# Antibody side chains at a β-strand surface of a DUF7678 protein

The target was a DUF7678 domain-containing protein from Bacillota, possibly a single domain of a longer chain. Its binding site consisted mainly of β-strands and adjoining loops, and the binder was an antibody Fv.

Target sequence: MWEKGSLLIEGTVVKYWVKHYEEPSEEYGIEGGRISKMELRIGGEVTLSYERGWGKEPEDEISQLAYAILMKKYN

Starting Fv: VH: QVQLVQSGAEVKKPGASVKVSCKAFGYTFESYAMHWVRQAPGQGLEWVGWIIIFNGKQNYAQKFQGRVTMTRDTSISTAYMELSRLRSDDTAVYYCARGQAYYDSFGIWGQGTMVTVSS VL: DIQMTQSPSSVSASVGDRVTIACRASESVWDDLNWYQQRPGKAPQLLIYAASNLQSGVPSRFSGSGSGTDFTLTINSLQPEDFATYYCQQDLGFPFTFGGGTKLEIK

Predicted starting complex, target first:
């Protein structure tokens, strides 16, 4: 199931795309969880990408907070 | 009333710099990003860049990289765009525009500042 | 860069007409597509955000549709104040880019 949405964190819009399943996956899920794909954007820049493995880990504080929120909500 | 009020028109010579101000009223300045968009006479709209007011982080369109600087002063709720090494094709109306709470769309616009670059 | 192509570049119409304006992105922008109206001598104003959401204060005769690469702005029952230039704009990727504009003129 795909979810697209946004978060507002410290005056910053973080757009997100999350693909998640009812069942966790040790091989494909983030930390063995239910999220198999995730992308974050701040404005037009990709700040996090995961697709059955890390493409870009979040390096800024805003994206790290957004990641934590989405992991709690969907993973 | 939420509004953005920009500084007055500027006439500059090639090679000079210009700094346009955008003062915010009626909302929490730090809670939104500020964008800058320009429009040459008779032409369409062009995004110049943005600044996240809360932390000052900027992104610029590649064609302006190295010539544009966006800053803000939160104590007076004012954003700035400075464009250096001006040339005649920089002649345009420059707008500041505020984002929306959960969207990057430009919900509130300043009245525009005409910058004319001529020899 | 994501190029945005509007068509037509201009359209002549009468008060009461229904007008559609198309916008095409060079690659998918999902629903990250906005529409602005600009009256002569004025700053642009947001009409539609996220492809189909009507901005507060915008009359219901305006509507947006589409996703991915193909988008449409529809104006039902044109009013005198609707004669303006309309721009689409994507906010998926930097640089944010606008279409070339569609000038709506009175017939």
């Amino acid at each position: 199931m795909w979810e697209k949405g946004s978060l507002l964190i410290e005056g910053t819009v973080v757009k997100y795309w999350v693909k998640h399943y009812e069942e966790p996956s040790e091989e494909y899920g983030i930390e063995g969880g239910r999220i198999s794909k995730m992308e974050l954007r701040i404005g037009g820049e990709v700040t996090l990408s995961y697709e059955r493995g890390w493409g870009k880990e979040p390096e800024d504080e805003i994206s790290q907070l957004a990641y934590a929120i989405l992991m709690k909500k969907y993973n | 009333q939420v509004q953005l009020v920009q500084s007055g028109a500027e006439v500059k010579k090639p090679g000079a710099s210009v700094k346009v101000s955008c003062k915010a009223f009626g909302y929490t300045f730090e809670s939104y990003a500020m964008h800058w968009v320009r429009q040459a006479p008779g032409q369409g709209l062009e995004w110049v860049g943005w600044i996240i007011i809360f932390n000052g982080k900027q992104n610029y369109a590649q064609k302006f990289q190295g010539r544009v600087t966006m800053t803000r002063d939160t104590s007076i709720s004012t954003a700035y765009m400075e464009l250096s090494r001006l040339r005649s094709d920089d002649t345009a109306v420059y707008y500041c525009a505020r984002g929306q709470a959960y969207y990057d769309s430009f919900g509130i616009w300043g009245q525009g500042t005409m910058v004319t670059v001529s020899s | 860069d994501i190029q945005m192509t509007q068509s037509p570049s201009s359209v002549s119409a009468s008060v009461g007409d229904r007008v559609t304006i198309a916008c095409r992105a060079s690659e998918s922008v999902w629903d990250d597509l906005n529409w602005y109206q600009q009256r002569p001598g004025k700053a642009p104003q947001l009409l539609i955000y996220a492809a189909s959401n009507l901005q507060s204060g915008v009359p219901s005769r305006f509507s947006g549709s589409g996703s991915g690469t193909d988008f449409t702005l529809t104006i039902n029952s044109l009013q005198p104040e609707d004669f303006a230039t309309y721009y689409c704009q994507q906010d998926l990727g930097f640089p944010f880019t606008f279409g070339g504009g569609t000038k709506l003129e009175i017939k």

The site combined basic side chains (K4, K15, R41), hydrophobic ones (L7, L8, W17) and a glycine loop (G43, G44) followed by E45. Antibody residues are marked VH or VL, and unmarked residues belong to the target. Numbering is sequential along each chain.

All structures were modelled, and every verdict on binding came from computation rather than measurement. Each mutant was made from, and compared with, the best design so far, called the parent sequence.

## 1. VL W30L and VL F94L

The mutant carrying VL W30L and VL F94L ranked far worse. VL W30 had rested against target W17, and VL F94 against G43, G44 and E45. Leucine offers less flat surface than either ring, but without a reliable model of the complex, neither substitution could be singled out.

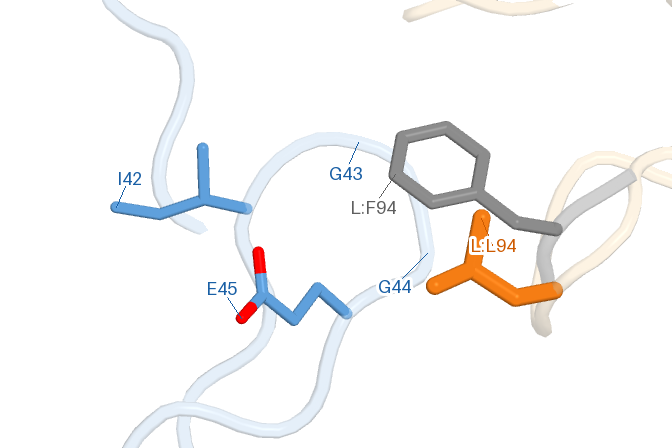
VL F94L is shown near target G43, G44 and E45, with the old side chain gray, the new one orange and target residues blue. Dashes in these pictures mark polar contacts in a single prediction; the text counts only contacts that most of the models share.

## 2. VH D104F

VH D104F scored far below the parent sequence. The aspartate had formed a salt bridge with target K15, which phenylalanine cannot do. The mutant could not be placed with confidence, so lost charge pairing and added bulk both remained plausible causes.

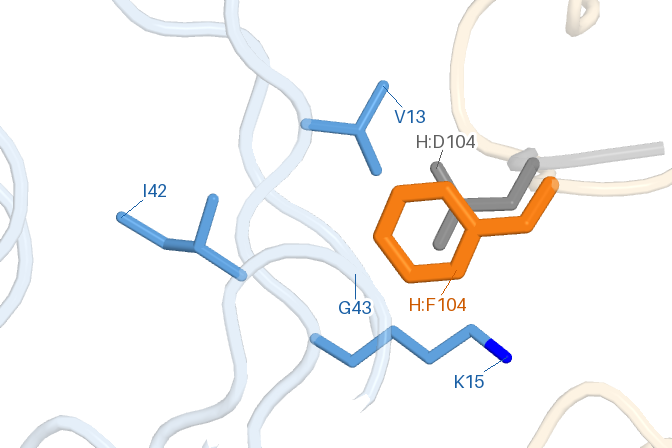
VH D104F is shown with target V13, K15, I42 and G43.

## 3. VH E30T

With VH E30T, the ranking was essentially unchanged, and the parent sequence was kept. Glutamate and threonine alike only grazed target G11, consistent with a peripheral position in CDR-H1.

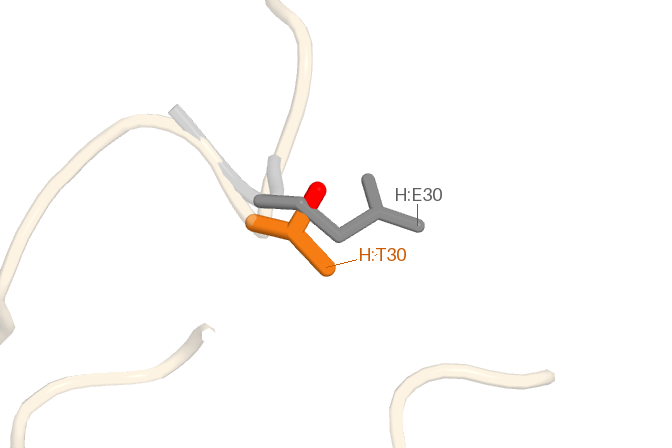
VH E30T is shown with no target residue near enough to draw.

## 4. VH N59E and VL F96N

Together, VH N59E and VL F96N gave a mutant predicted to bind far worse. VL F96 had covered target G43, while VH N59 had brushed E45. No dependable pose emerged. Asparagine may have left the glycine backbone uncovered, and glutamate may have been repelled by E45.

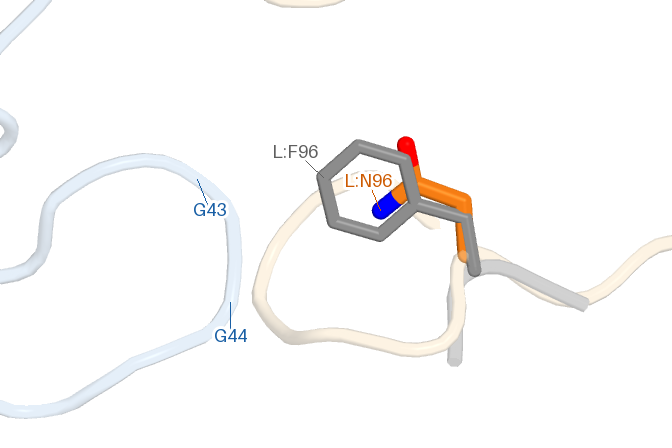
VL F96N is overlaid on the parent's pose beside target G43 and G44.

## 5. VL L92F and VL F94A

The CDR-L3 pair VL L92F and VL F94A ranked better and was carried forward. Like leucine, VL F92 packed against target W17 and R41 and made a backbone hydrogen bond to R41, but its ring probably suited their flat indole and guanidinium groups more closely.

VL A94 gave up contact with G43 and E45, stayed against G44 and gained a hydrogen bond to it, backbone to backbone. Elsewhere, VL F96 reached G44, and VL D32 gained packing and a salt bridge with K15. The smaller alanine may have let the loop settle closer, although it was never tested alone.

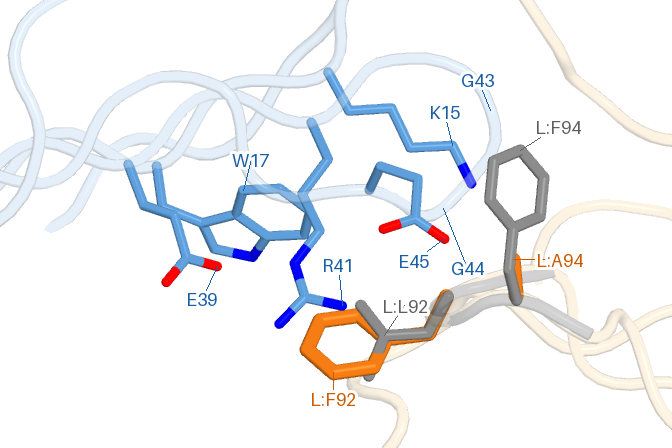
VL L92F and VL F94A appear with target residues including W17, R41 and G44.

## 6. VH Q100K and VH A101I

Combining VH Q100K with VH A101I put the mutant far below the new parent sequence. In CDR-H3, VH Q100 had lightly touched target V13, whereas lysine found no lasting partner. VH A101 had skimmed L8 and V13, and isoleucine packed against L8. These modest changes did not explain so large a fall.

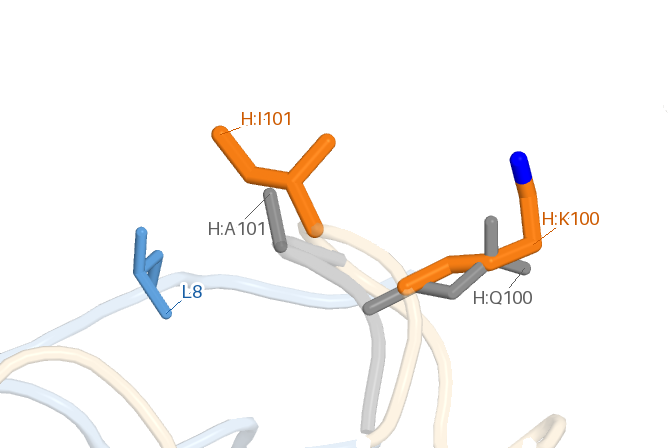
VH Q100K and VH A101I are drawn with target L8.

## 7. VH Y102V and VL W30Y

Predicted binding was much worse with VH Y102V and VL W30Y. VH Y102 had lain across target L7 and L8, with a backbone hydrogen bond to S6, and VL W30 had leaned on K4 and W17. Both replacements were smaller and presumably covered less surface, though no trustworthy pose was available to confirm this.

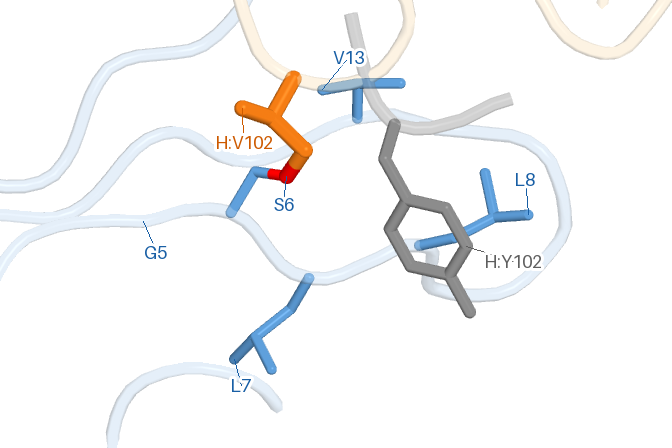
VH Y102V is shown with target G5, S6, L7, L8 and V13.

## 8. VL D32M and VL F92Q

The mutant with VL D32M and VL F92Q ranked worse. Methionine packed against target K15 and W17 but surrendered the aspartate's salt bridges to K4 and K15. Glutamine retained the backbone hydrogen bond to R41 without the ring's packing on W17 and R41. Either loss could have outweighed the new contacts, which included VH D104 packing against K15.

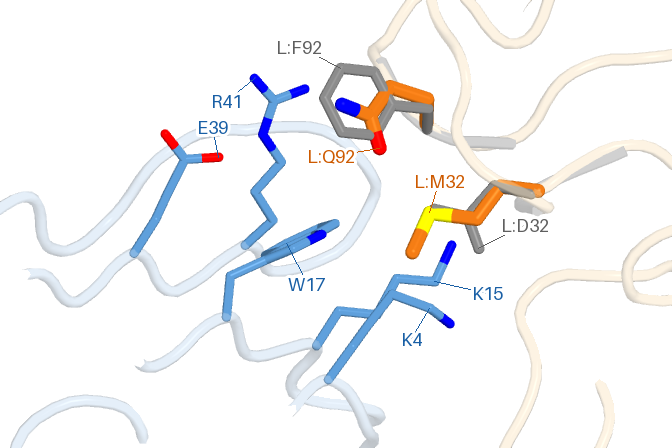
VL D32M and VL F92Q appear among target K4, K15, W17, E39 and R41.

## 9. VH I52H and VH Y103M

VH I52H with VH Y103M scored far below the parent sequence. VH I52 had made only glancing contact with target G11, T12 and I42, as had VH Y103 with V13. The mutant had no convincing pose, and such faint contacts left the result unexplained. One or both residues may have supported the antibody's own loops.

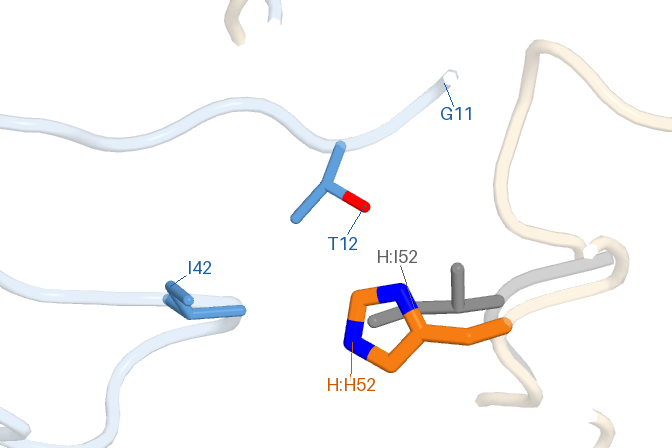
VH I52H is superimposed on the parent's pose near target G11, T12 and I42.

## 10. VH F54Y and VL G93D

A mutant bearing VH F54Y and VL G93D was predicted to bind worse. Tyrosine preserved the packing against target E10. Aspartate formed a salt bridge with R41, where glycine had merely skirted R41 and G44. The contacts thus gave no clear reason for the decline, though stripping water from new polar groups can be costly.

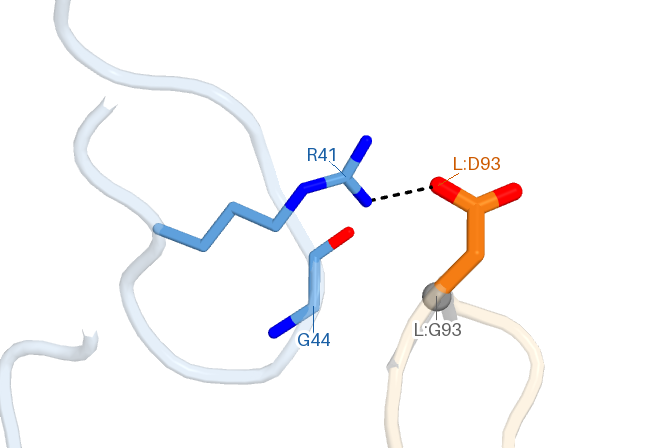
VL G93D is drawn beside target R41 and G44.

## 11. VH E30T

VH E30T, now made alongside VL F92 and VL A94, ranked better and entered the parent sequence. Threonine, like glutamate, scarcely reached target G11, while VL W30 gained packing against target W2. No local contact explained the improvement. Since the same substitution had been neutral in mutant 3, its value may have depended on the surrounding sequence.

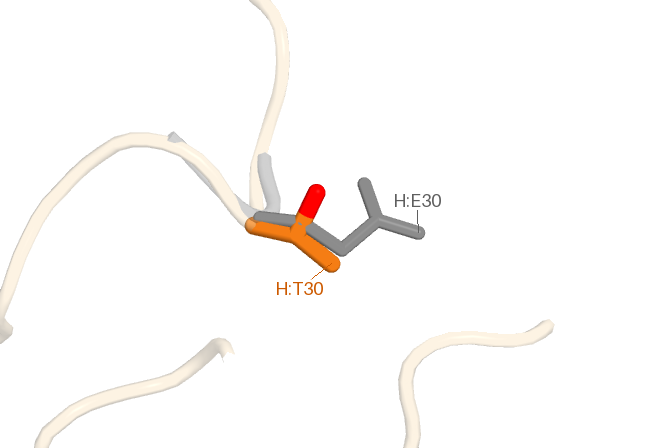
VH E30T appears without target residues, none being close enough to draw.

## 12. VH Y32S and VL F92D

The substitutions VH Y32S and VL F92D together ranked far worse. Serine, like tyrosine, hardly met target G11. Aspartate kept the backbone hydrogen bond and added a salt bridge to R41, but lost the packing against W17 and R41. Elsewhere, VL W30 left W2, while VH W50 gained contact with I42 and VH D104 with V13. As in mutant 8, removing the VL F92 ring was a plausible, though not isolated, cause.

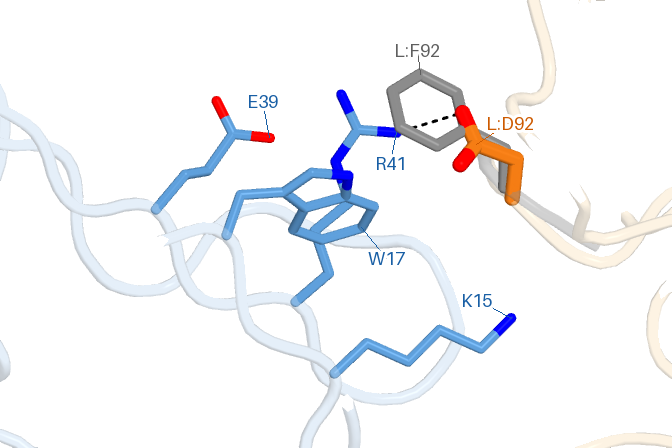
VL F92D is shown with target K15, W17, E39 and R41.

## 13. VL F92L

The single reversion VL F92L scored below the parent sequence. Leucine still packed against target W17 and R41 and kept the backbone hydrogen bond, and VH W50 and VH D104 again picked up I42 and V13, respectively. This mutant isolated the preference for phenylalanine. Because its partners were unchanged, the ring's advantage probably lay in the quality of the fit.

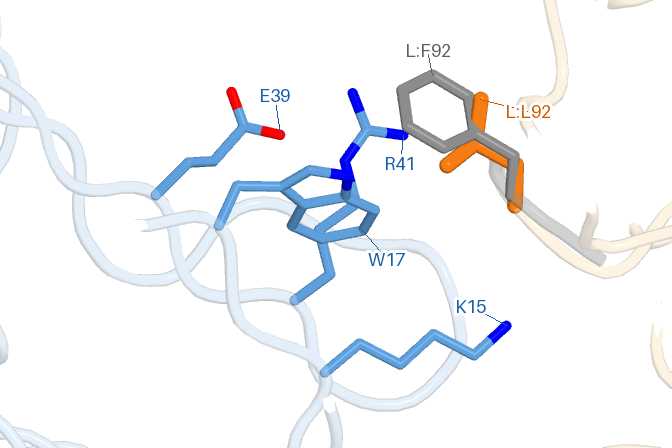
VL F92L is seen against target K15, W17, E39 and R41.

## 14. VH N59R and VL G93T

VH N59R with VL G93T ranked about level with the parent sequence and was not adopted. Arginine stayed against target E45, exchanging asparagine's hydrogen bond for a salt bridge. Threonine hydrogen-bonded to R41, which glycine had only brushed. VH I52 gained packing on T12, but VL W30 lost W2 and K4, so gains and losses may have cancelled.

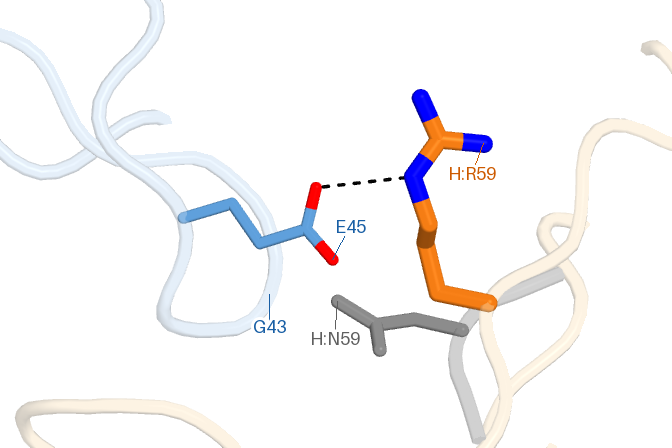
VH N59R is drawn with target G43 and E45.

## 15. VH G99N and VL G93S

The mutant combining VH G99N and VL G93S scored above the parent sequence and replaced it. Asparagine just reached target V13, where glycine had made no persistent contact. Serine kept the marginal contacts with R41 and G44, and VL W30 lost its packing on W2. The contacts did not account for the gain. Replacing glycines may have steadied the CDR3 loops, but neither substitution was tested separately.

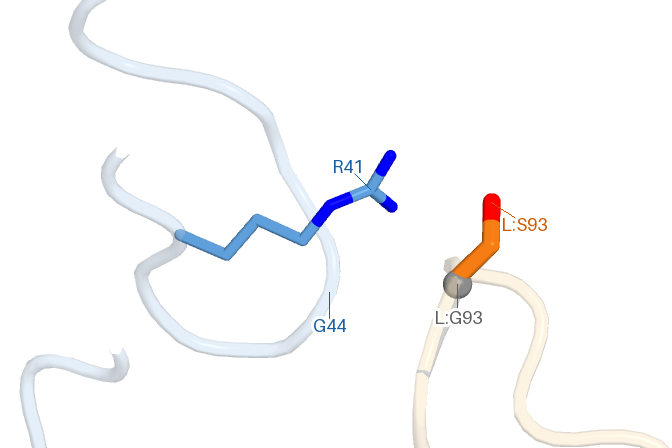
VL G93S is shown next to target R41 and G44.

## The resulting design and the target's preferences

Mutant 15 was the best overall and was predicted to bind far better than the starting Fv, with a confidently modelled interface. It carried VH E30T, VH G99N, VL L92F, VL G93S and VL F94A.

Final Fv: VH: QVQLVQSGAEVKKPGASVKVSCKAFGYTFTSYAMHWVRQAPGQGLEWVGWIIIFNGKQNYAQKFQGRVTMTRDTSISTAYMELSRLRSDDTAVYYCARNQAYYDSFGIWGQGTMVTVSS VL: DIQMTQSPSSVSASVGDRVTIACRASESVWDDLNWYQQRPGKAPQLLIYAASNLQSGVPSRFSGSGSGTDFTLTINSLQPEDFATYYCQQDFSAPFTFGGGTKLEIK

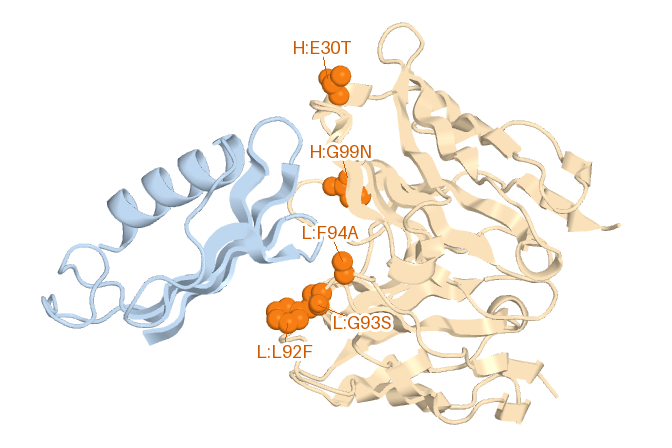
The whole final complex is shown with the target pale blue, the binder pale orange and side chains differing from the start as orange spheres.

The predictions favored acidic side chains opposite the target's lysines: VH D104, VL D32 and VL D91 paired with K15, and VL D31 and VL D32 with K4. They also favored aromatic cover, with VL F92 on W17 and R41, VL W30 on W17, VH Y102 on L7 and L8, and VL F96 on the glycine loop. That loop also accepted VH W50 and the small VL A94, while VH N59 hydrogen-bonded to E45. Among these positions, only VH D104 and VL F92 were tested by single substitutions.

At the margins, the best design held small polar residues: VH T30, VH N99 and VL S93. The predictions argued against trading the lysine-facing aspartates for hydrophobic residues, shrinking the retained aromatic rings, or assuming that lightly contacting VH loop residues were free to change. Both mutants that added an aspartate opposite R41 ranked worse despite the new salt bridge, which suggested that this arginine was better served by aromatic packing and a backbone hydrogen bond.